# Side-chain replacements in a minibinder against a Knr4/Smi1-like protein

Target, a Knr4/Smi1-like domain-containing protein from Actinomycetes: MTAELQRVVDELRAAMSGQSEWRMMNSLPAGARRDELGSALPASYREFLEVVNGATCGDVTVFGVPTVDGMQFHADPVPGAAVVLGRDEWFCCGVIADEPFFVNRATGEVWYFPDTGVQWWMSSSFERAADDFTSFFLRWVAGPEYVRLSATGRDDQWADLLSHVGRLEQGPAE

Starting binder, 66 residues: MRRRRRILYPQAVARKLPNGKYSVRFTAFVFDEDDDEFELVVKELEASSFEEIEEELEEFLEEALS

This is the structural model for those sequences.
């Protein structure tokens, strides 16, 4: 899994050099050193950060060190919210546009709010996307499920990059 | 008193339209060090070229810091 993650990230980094549009606002910075990573981070997210210290991939932002700890307010309970979160169970690893996604501290699973058109804290739909963070990145952020995360789906510069490298099918031809 | 703000995770998503223009959305997290608060800022626009997108992004980030 980690070897596949490294290979895919290296492939994406190389492809981004091919066009300025693909480099604009997409970022796969170098992995964090082990001495930069605290033991308090969920293990599967920590493993990802060793390869890529945060990322911007189209509509998806993955937080990195040192800023991720300041982003945990997303896990605070919101009065009246249909889904009750908490920092002791959920760790916010990033956003899809303005909607947070989380790693469950007990299971390592990645969960997100699939509903569009409502404020995320008012949504009753909170669903598992992946069994761990590496799978989430490979299949959802940098793979075929990206079209389910982004409102622009296959039509943005990141989706174009993914199609170019064969990680996303070309949309229907006209 | 000047506000102490930092931009975190600036992002643009650009979709090429059939007419050759771009539909663009910018986002950024702004951290206000004086208030110890995060704010997500968003701007949407249409642009005629990638060069225009880069110019508009710089303006967006300057506005977010002001």
């Amino acid at each position: 899994m980690t070897a596949e993650l490294q290979r895919v990230v290296d492939e994406l980094r190389a492809a981004m050099s091919g066009q300025s549009e693909w480099r604009m606002m997409n970022s796969l910075p170098a992995g964090a050193r082990r001495d930069e990573l605290g033991s308090a981070l969920p293990a599967s997210y920590r493993e990802f950060l060793e390869v890529v210290n945060g990322a911007t991939c189209g509509d998806v932002t993955v937080f990195g060190v040192p800023t991720v700890d300041g982003m945990q307010f997303h896990a605070d309970p919101v009065p009246g919210a249909a889904v009750v979160l908490g920092r002791d169970e959920w760790f916010c690893c990033g956003v899809i546009a303005d909607e947070p996604f989380f790693v469950n501290r007990a299971t390592g699973e990645v969960w997100y709010f699939p509903d569009t058109g409502v404020q995320w804290w008012m949504s009753s739909s909170f669903e598992r996307a992946a069994d761990d963070f590496t799978s989430f990145f490979l299949r959802w952020v940098a793979g075929p499920e990206y079209v389910r995360l982004s409102a622009t789906g296959r039509d943005d510069q990141w989706a174009d990059l993914l199609s170019h490298v064969g990680r996303l099918e070309q949309g229907p031809a006209e | 008193m000047r506000r102490r703000r930092r931009i975190l995770y600036p992002q643009a998503v650009a979709r090429k339209l059939p007419n050759g223009k771009y539909s663009v959305r910018f986002t950024a997290f702004v951290f206000d060090e004086d208030d110890d608060e995060f704010e997500l800022v968003v701007k949407e626009l249409e642009a005629s070229s990638f060069e225009e997108i880069e110019e508009e992004l710089e303006e967006f980030l300057e506005e977010a810091l002001s």

The target site combines helical residues, including Glu21, Met24, Met25 and Met71, with strands and loops around Asp59, Phe63, Asp98 and Gln157. The binder meets it with its strands, one loop and a helix.

All structures are computed, and gains, losses and ties in binding are likewise calculated rather than measured. Each candidate carries one or two replacements in the binder and is compared with the template, the best design up to that point.

## The binder helix

The first candidate carries p.Leu57Phe, at a helix position with no steady target contact. Predicted affinity rises, and this becomes the template. Phe57 only grazes target Met24, while binder Arg15 gains a salt bridge to target Asp155. The ring may fill space beside the interface, though so light a contact explains little.

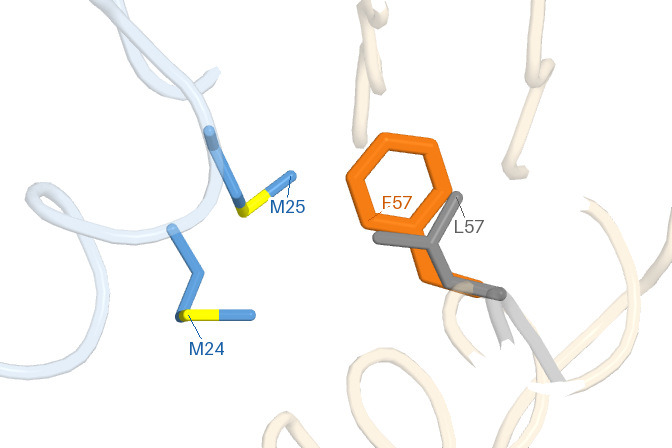
Binder p.Leu57Phe near target Met24 and Met25, with the old side chain gray, the new one orange and target residues blue. Only one of the repeated predictions is pictured each time, with dashes for its possible hydrogen bonds; the text follows the consensus of the predictions, so the two can differ.

In the same helix, p.Phe50Val replaces a ring resting against target Glu21 and Met25. The candidate is a better predicted binder, and Val50 is carried forward. Valine keeps the Glu21 contact, while binder Ile53 now meets target Met24 and binder Val13 reaches target Thr152. A compact side chain may let the surfaces settle together.

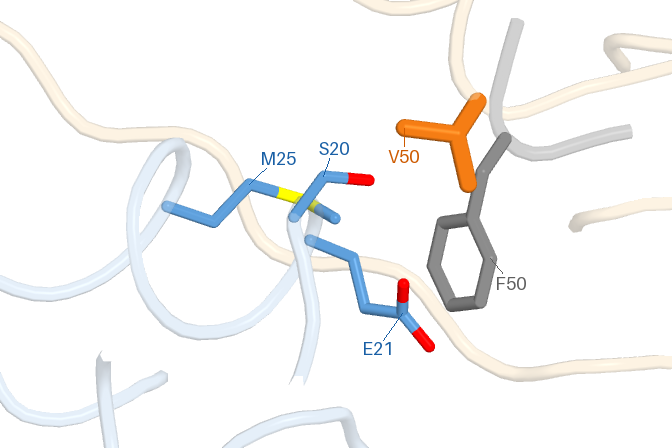
Binder p.Phe50Val with target Ser20, Glu21 and Met25.

Next, p.Val50Lys puts a positive charge in place of the valine touching target Glu21. This is expected to be a much weaker binder. Lys50 touches Glu21 without forming a salt bridge, and the binder's second strand loses contacts with target Asp59, Thr152 and Asp156. A nearby opposite charge apparently cannot compensate for losing a small nonpolar group.

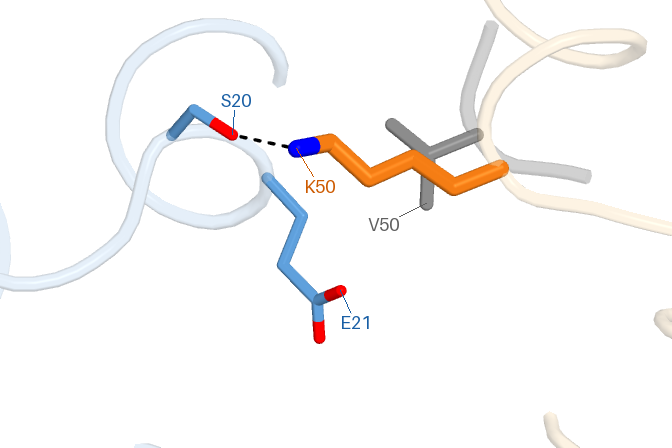
Binder p.Val50Lys with target Ser20 and Glu21.

## Around target Met24 and Met25

Binder Ala12, in the second strand, lies against target Met25 and hydrogen-bonds through its backbone to target Gln157. With p.Ala12Phe, predicted affinity falls sharply. The ring retains those contacts and reaches Met24, but binder Ile53 loses its own contact there, suggesting crowding.

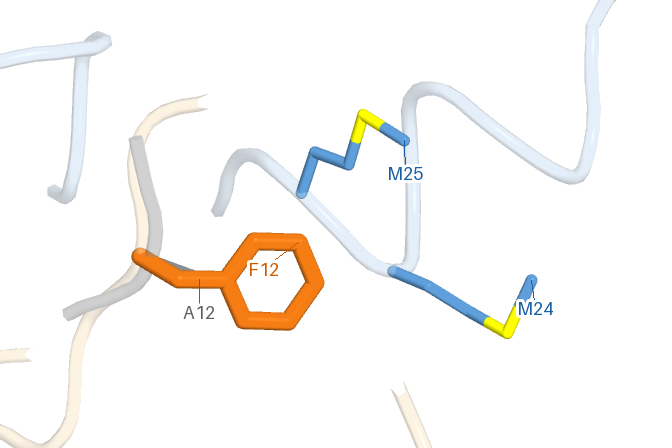
Binder p.Ala12Phe with target Met24 and Met25.

The replacement p.Glu54Lys reverses the charge of a helix residue lying against target Met24. The candidate scores below the template. Lys54 still touches Met24, and although binder Val13 leaves target Thr152, the contacts offer no clear explanation.

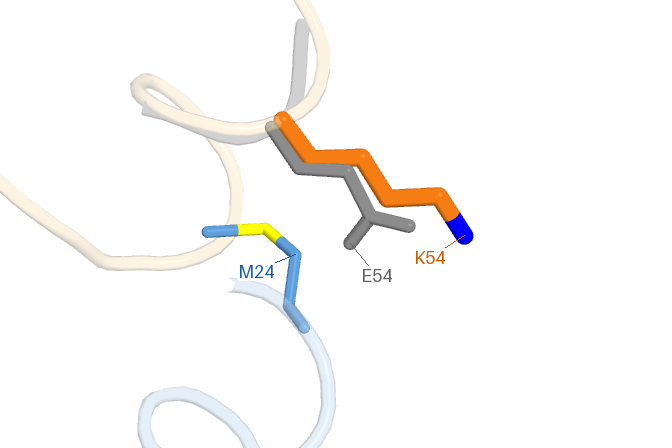
Binder p.Glu54Lys with target Met24.

## The binder sheet

In the second strand, p.Gln11Ala removes a side chain at a position that touches target Asp59 and hydrogen-bonds to the backbone of target Gly58 and Asp59. The result is a far poorer predicted binder. Alanine merely brushes Gly58, and binder Phe29 and Phe38 also lose contacts. A long polar side chain here probably helps anchor the sheet.

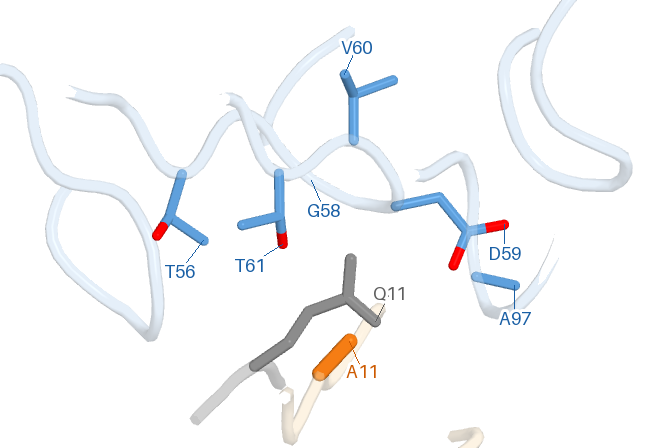
Binder p.Gln11Ala with target Gly58, Asp59 and Thr61.

Binder Phe29, in the third strand, nestles among target Phe63, Met71, His74 and Val95. With p.Phe29Met, the candidate scores far below the template. Methionine makes only glancing contact with target Met71 and Phe73, and binder Tyr9 loses its hydrogen bonds to target Gly64 and Thr67. A flexible chain seems a poor substitute for the broad ring.

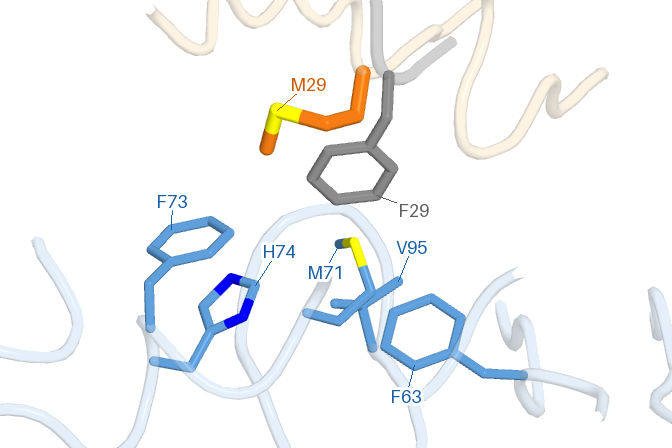
Binder p.Phe29Met with target Phe63, Met71, Phe73, His74 and Val95.

Another candidate pairs p.Phe29Ile, at that same ring, with p.Lys16Arg, where lysine lightly touches target Asp155 and Glu174. Predicted affinity falls steeply. The complex cannot be modelled reliably, so no new contacts can be assigned, and the two effects remain unseparated.

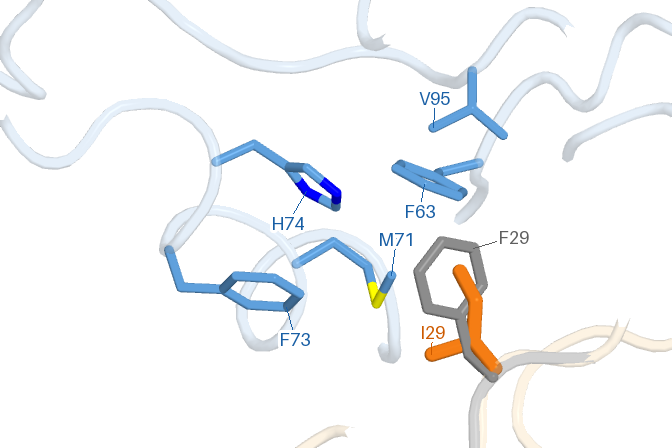
Binder p.Phe29Ile, laid onto the template's pose, with target Phe63, Met71, His74 and Val95.

The replacement p.Phe29Asn comes with p.Leu40Phe, at a fourth-strand leucine touching target Asp98. This pair is expected to bind much more weakly. Phe40 reaches target Ala97 as well as Asp98, but Asn29 has no stable contact, and the Tyr9 hydrogen bonds disappear. Vacating the ring's site is a plausible cause, although neither replacement is tested alone.

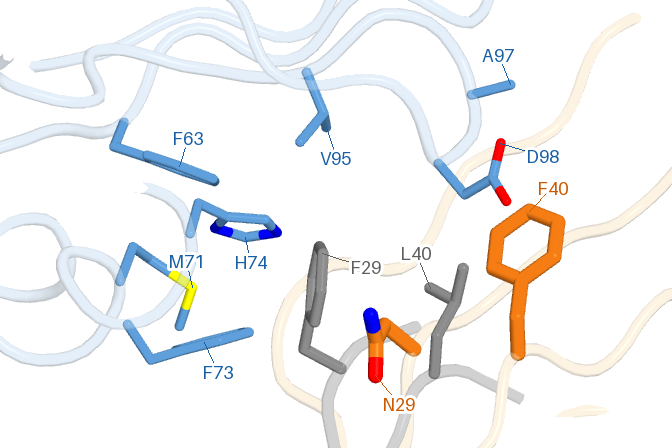
Binder p.Phe29Asn and p.Leu40Phe with target Phe63, Met71, His74, Ala97 and Asp98.

## Beside the target's acidic residues

Back in the helix, p.Val50Glu replaces the valine next to target Glu21. This candidate is a much poorer predicted binder. Glu50 brings like charges together, and binder Ala14 loses contact with target Met25. Repulsion may contribute, but lysine also fares badly, so the broader preference appears to be for a compact, uncharged residue.

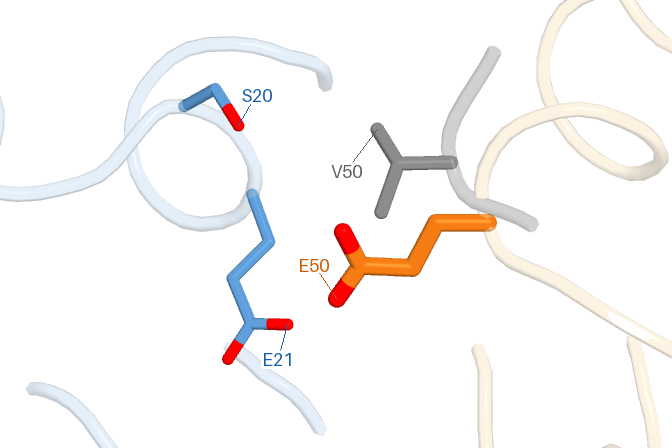
Binder p.Val50Glu with target Ser20 and Glu21.

One candidate combines p.Gln11Lys, at the glutamine bonded to the backbone of target Gly58 and Asp59, with p.Phe38His, at a fourth-strand ring against target Gly70, Met71 and Phe73. It scores above the template, and both replacements are kept. Lys11 lies along target Thr56 and Asp59, hydrogen-bonding to Thr61 and the backbone of Asp59 and Ala97. His38 preserves the ring's contacts, while binder Arg25 switches its salt bridge from target Asp59 to Asp98. Lysine's reach and charge plausibly suit this acidic, carbonyl-lined patch, but neither replacement can be credited alone.

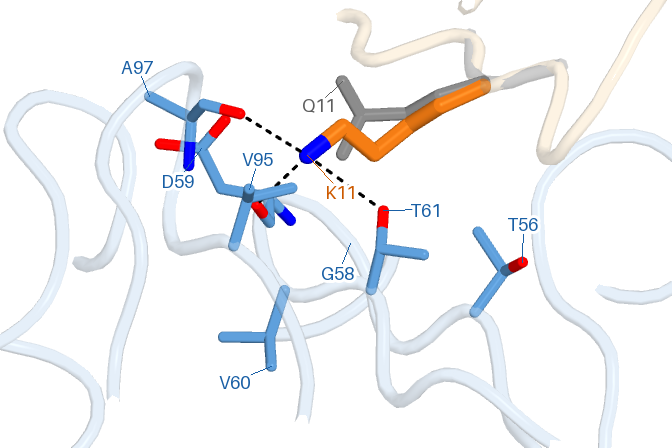
Binder p.Gln11Lys with target Thr56, Asp59, Thr61 and Ala97.

## The second strand and neighboring sheet positions

The replacement p.Ala12Ser adds a hydroxyl to the alanine against target Met25. Predicted affinity falls. Ser12 keeps that contact and the backbone bond to target Gln157, but binder Tyr9 loses its hydrogen bonds. Together with the phenylalanine result, this suggests a need for something both small and nonpolar.

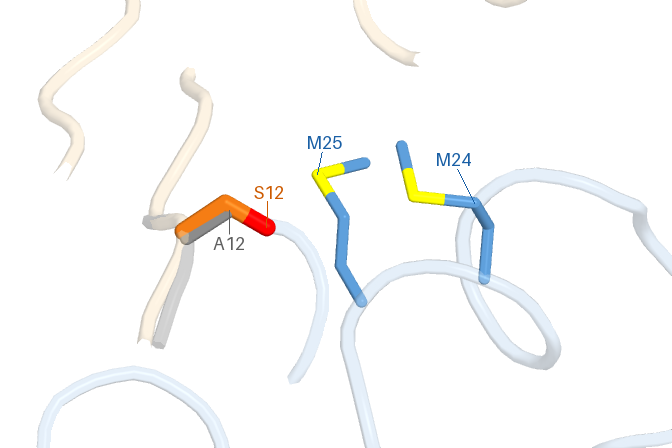
Binder p.Ala12Ser with target Met24 and Met25.

Binder Ala14 also touches target Met25 and pairs its backbone with target Gln157. The p.Ala14Val candidate is expected to be a far weaker binder. Valine retains the backbone bonds but lies against Gln157 instead of Met25, and the Tyr9 hydrogen bonds are again lost. Branching may disturb a close fit.

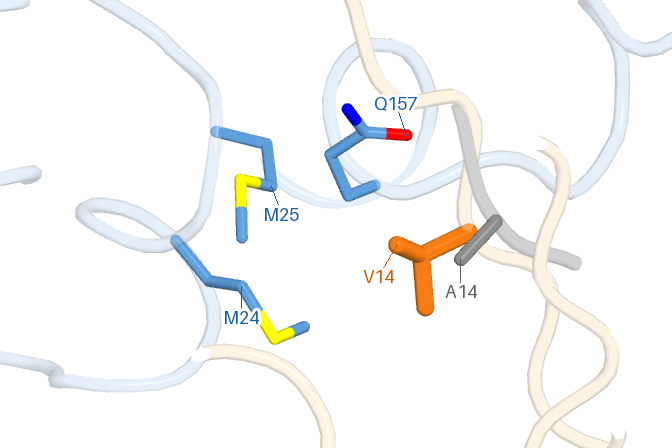
Binder p.Ala14Val with target Met24, Met25 and Gln157.

Next, p.Phe29Gly removes the ring between target Phe63, Met71, His74 and Val95, while p.Glu54Asp shortens the side chain against target Met24. The candidate scores well below the template. Asp54 still touches Met24, whereas Gly29 makes no lasting contact and Tyr9 leaves target Thr67. The missing ring is the likelier cause, though the pair leaves this unproven.

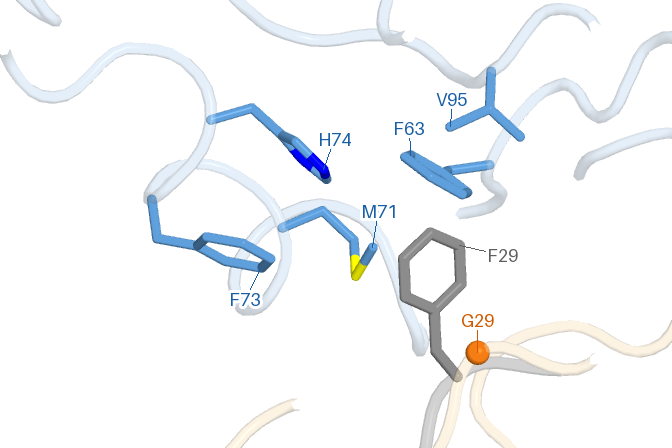
Binder p.Phe29Gly with target Phe63, Met71, His74 and Val95.

With p.Lys11Pro, proline replaces the residue hydrogen-bonded to target Asp59, Thr61 and Ala97. Predicted affinity drops greatly. Pro11 touches target Asp59, Val95 and Ala97 without hydrogen bonding, and Tyr9 loses its bonds too. Like alanine, proline lacks a polar tip, and it may also distort the strand.

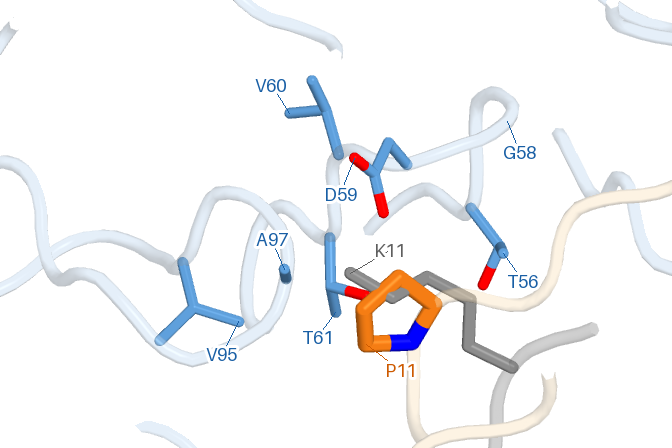
Binder p.Lys11Pro with target Asp59, Thr61, Val95 and Ala97.

In the fourth strand, p.Val42Ile enlarges a residue that only skims target Asp98. Predicted affinity is essentially unchanged, and the template stays. Isoleucine makes the same marginal contact, consistent with a peripheral position.

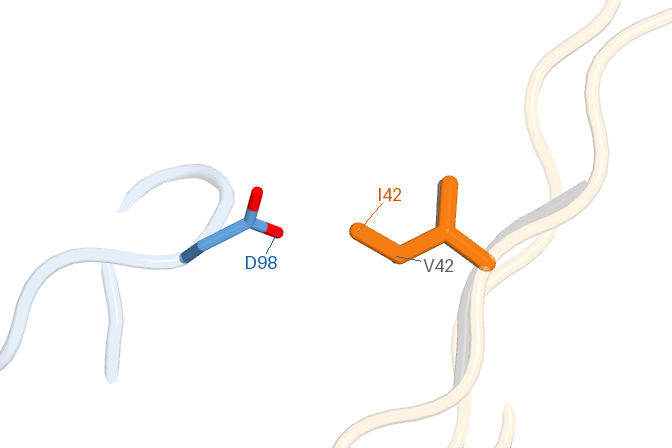
Binder p.Val42Ile with target Asp98.

The single replacement p.Phe29Ala trims the ring contacting target Phe63, Met71, His74 and Val95 to a methyl group. It gives a poorer predicted binder. Ala29 has no persistent contact and Tyr9 loses its hydrogen bonds, again suggesting that the ring supports this region. The contacts do not explain why alanine costs less than methionine did in an earlier template.

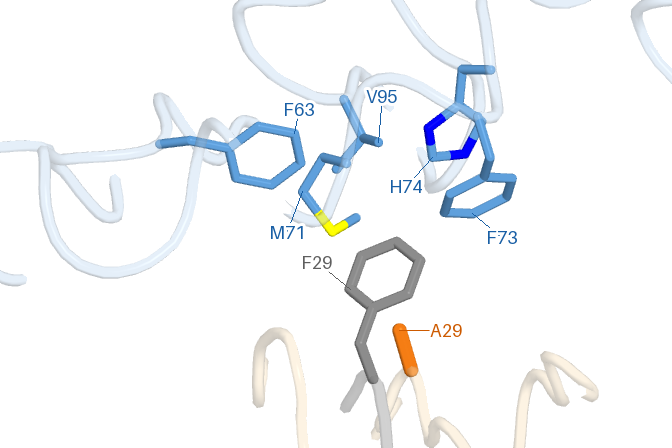
Binder p.Phe29Ala with target Phe63, Met71, His74 and Val95.

## The complete interface

The best design carries p.Gln11Lys, p.Phe38His, p.Phe50Val and p.Leu57Phe. It is expected to be a much stronger binder than the starting design, and its interface is modelled with confidence.

Final binder: MRRRRRILYPKAVARKLPNGKYSVRFTAFVFDEDDDEHELVVKELEASSVEEIEEEFEEFLEEALS

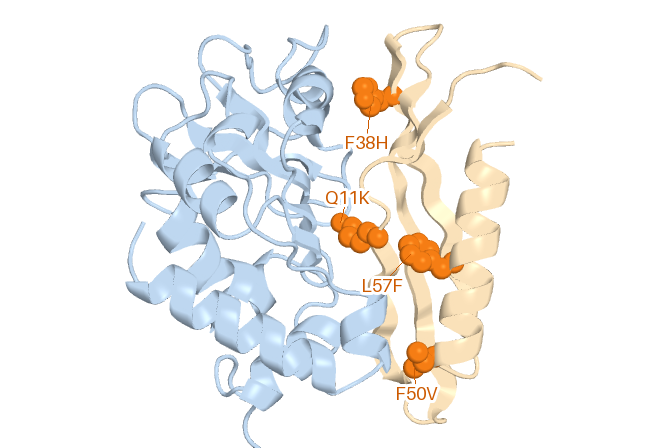
The final complex, with the target pale blue, the binder pale orange and side chains that differ from the start as orange spheres.

The predictions favor phenylalanine at binder position 29, against target Phe63, Met71, His74 and Val95, and a long hydrogen-bonding side chain at 11, with lysine preferred in combination with His38. Alanines at 12 and 14 suit target Met25 while their backbones bond to Gln157. In the helix, they favor compact Val50, glutamate over lysine at 54, and Phe57. Binder Tyr9 and the salt bridges from Arg15 and Arg25 to target Asp155 and Asp98 also contribute to the modelled interface, although these residues are never replaced.

The changes to avoid, according to the predictions, are loss of the ring at 29, alanine or proline at 11, added bulk at 12 or 14, a hydroxyl at 12, and either charge at 50.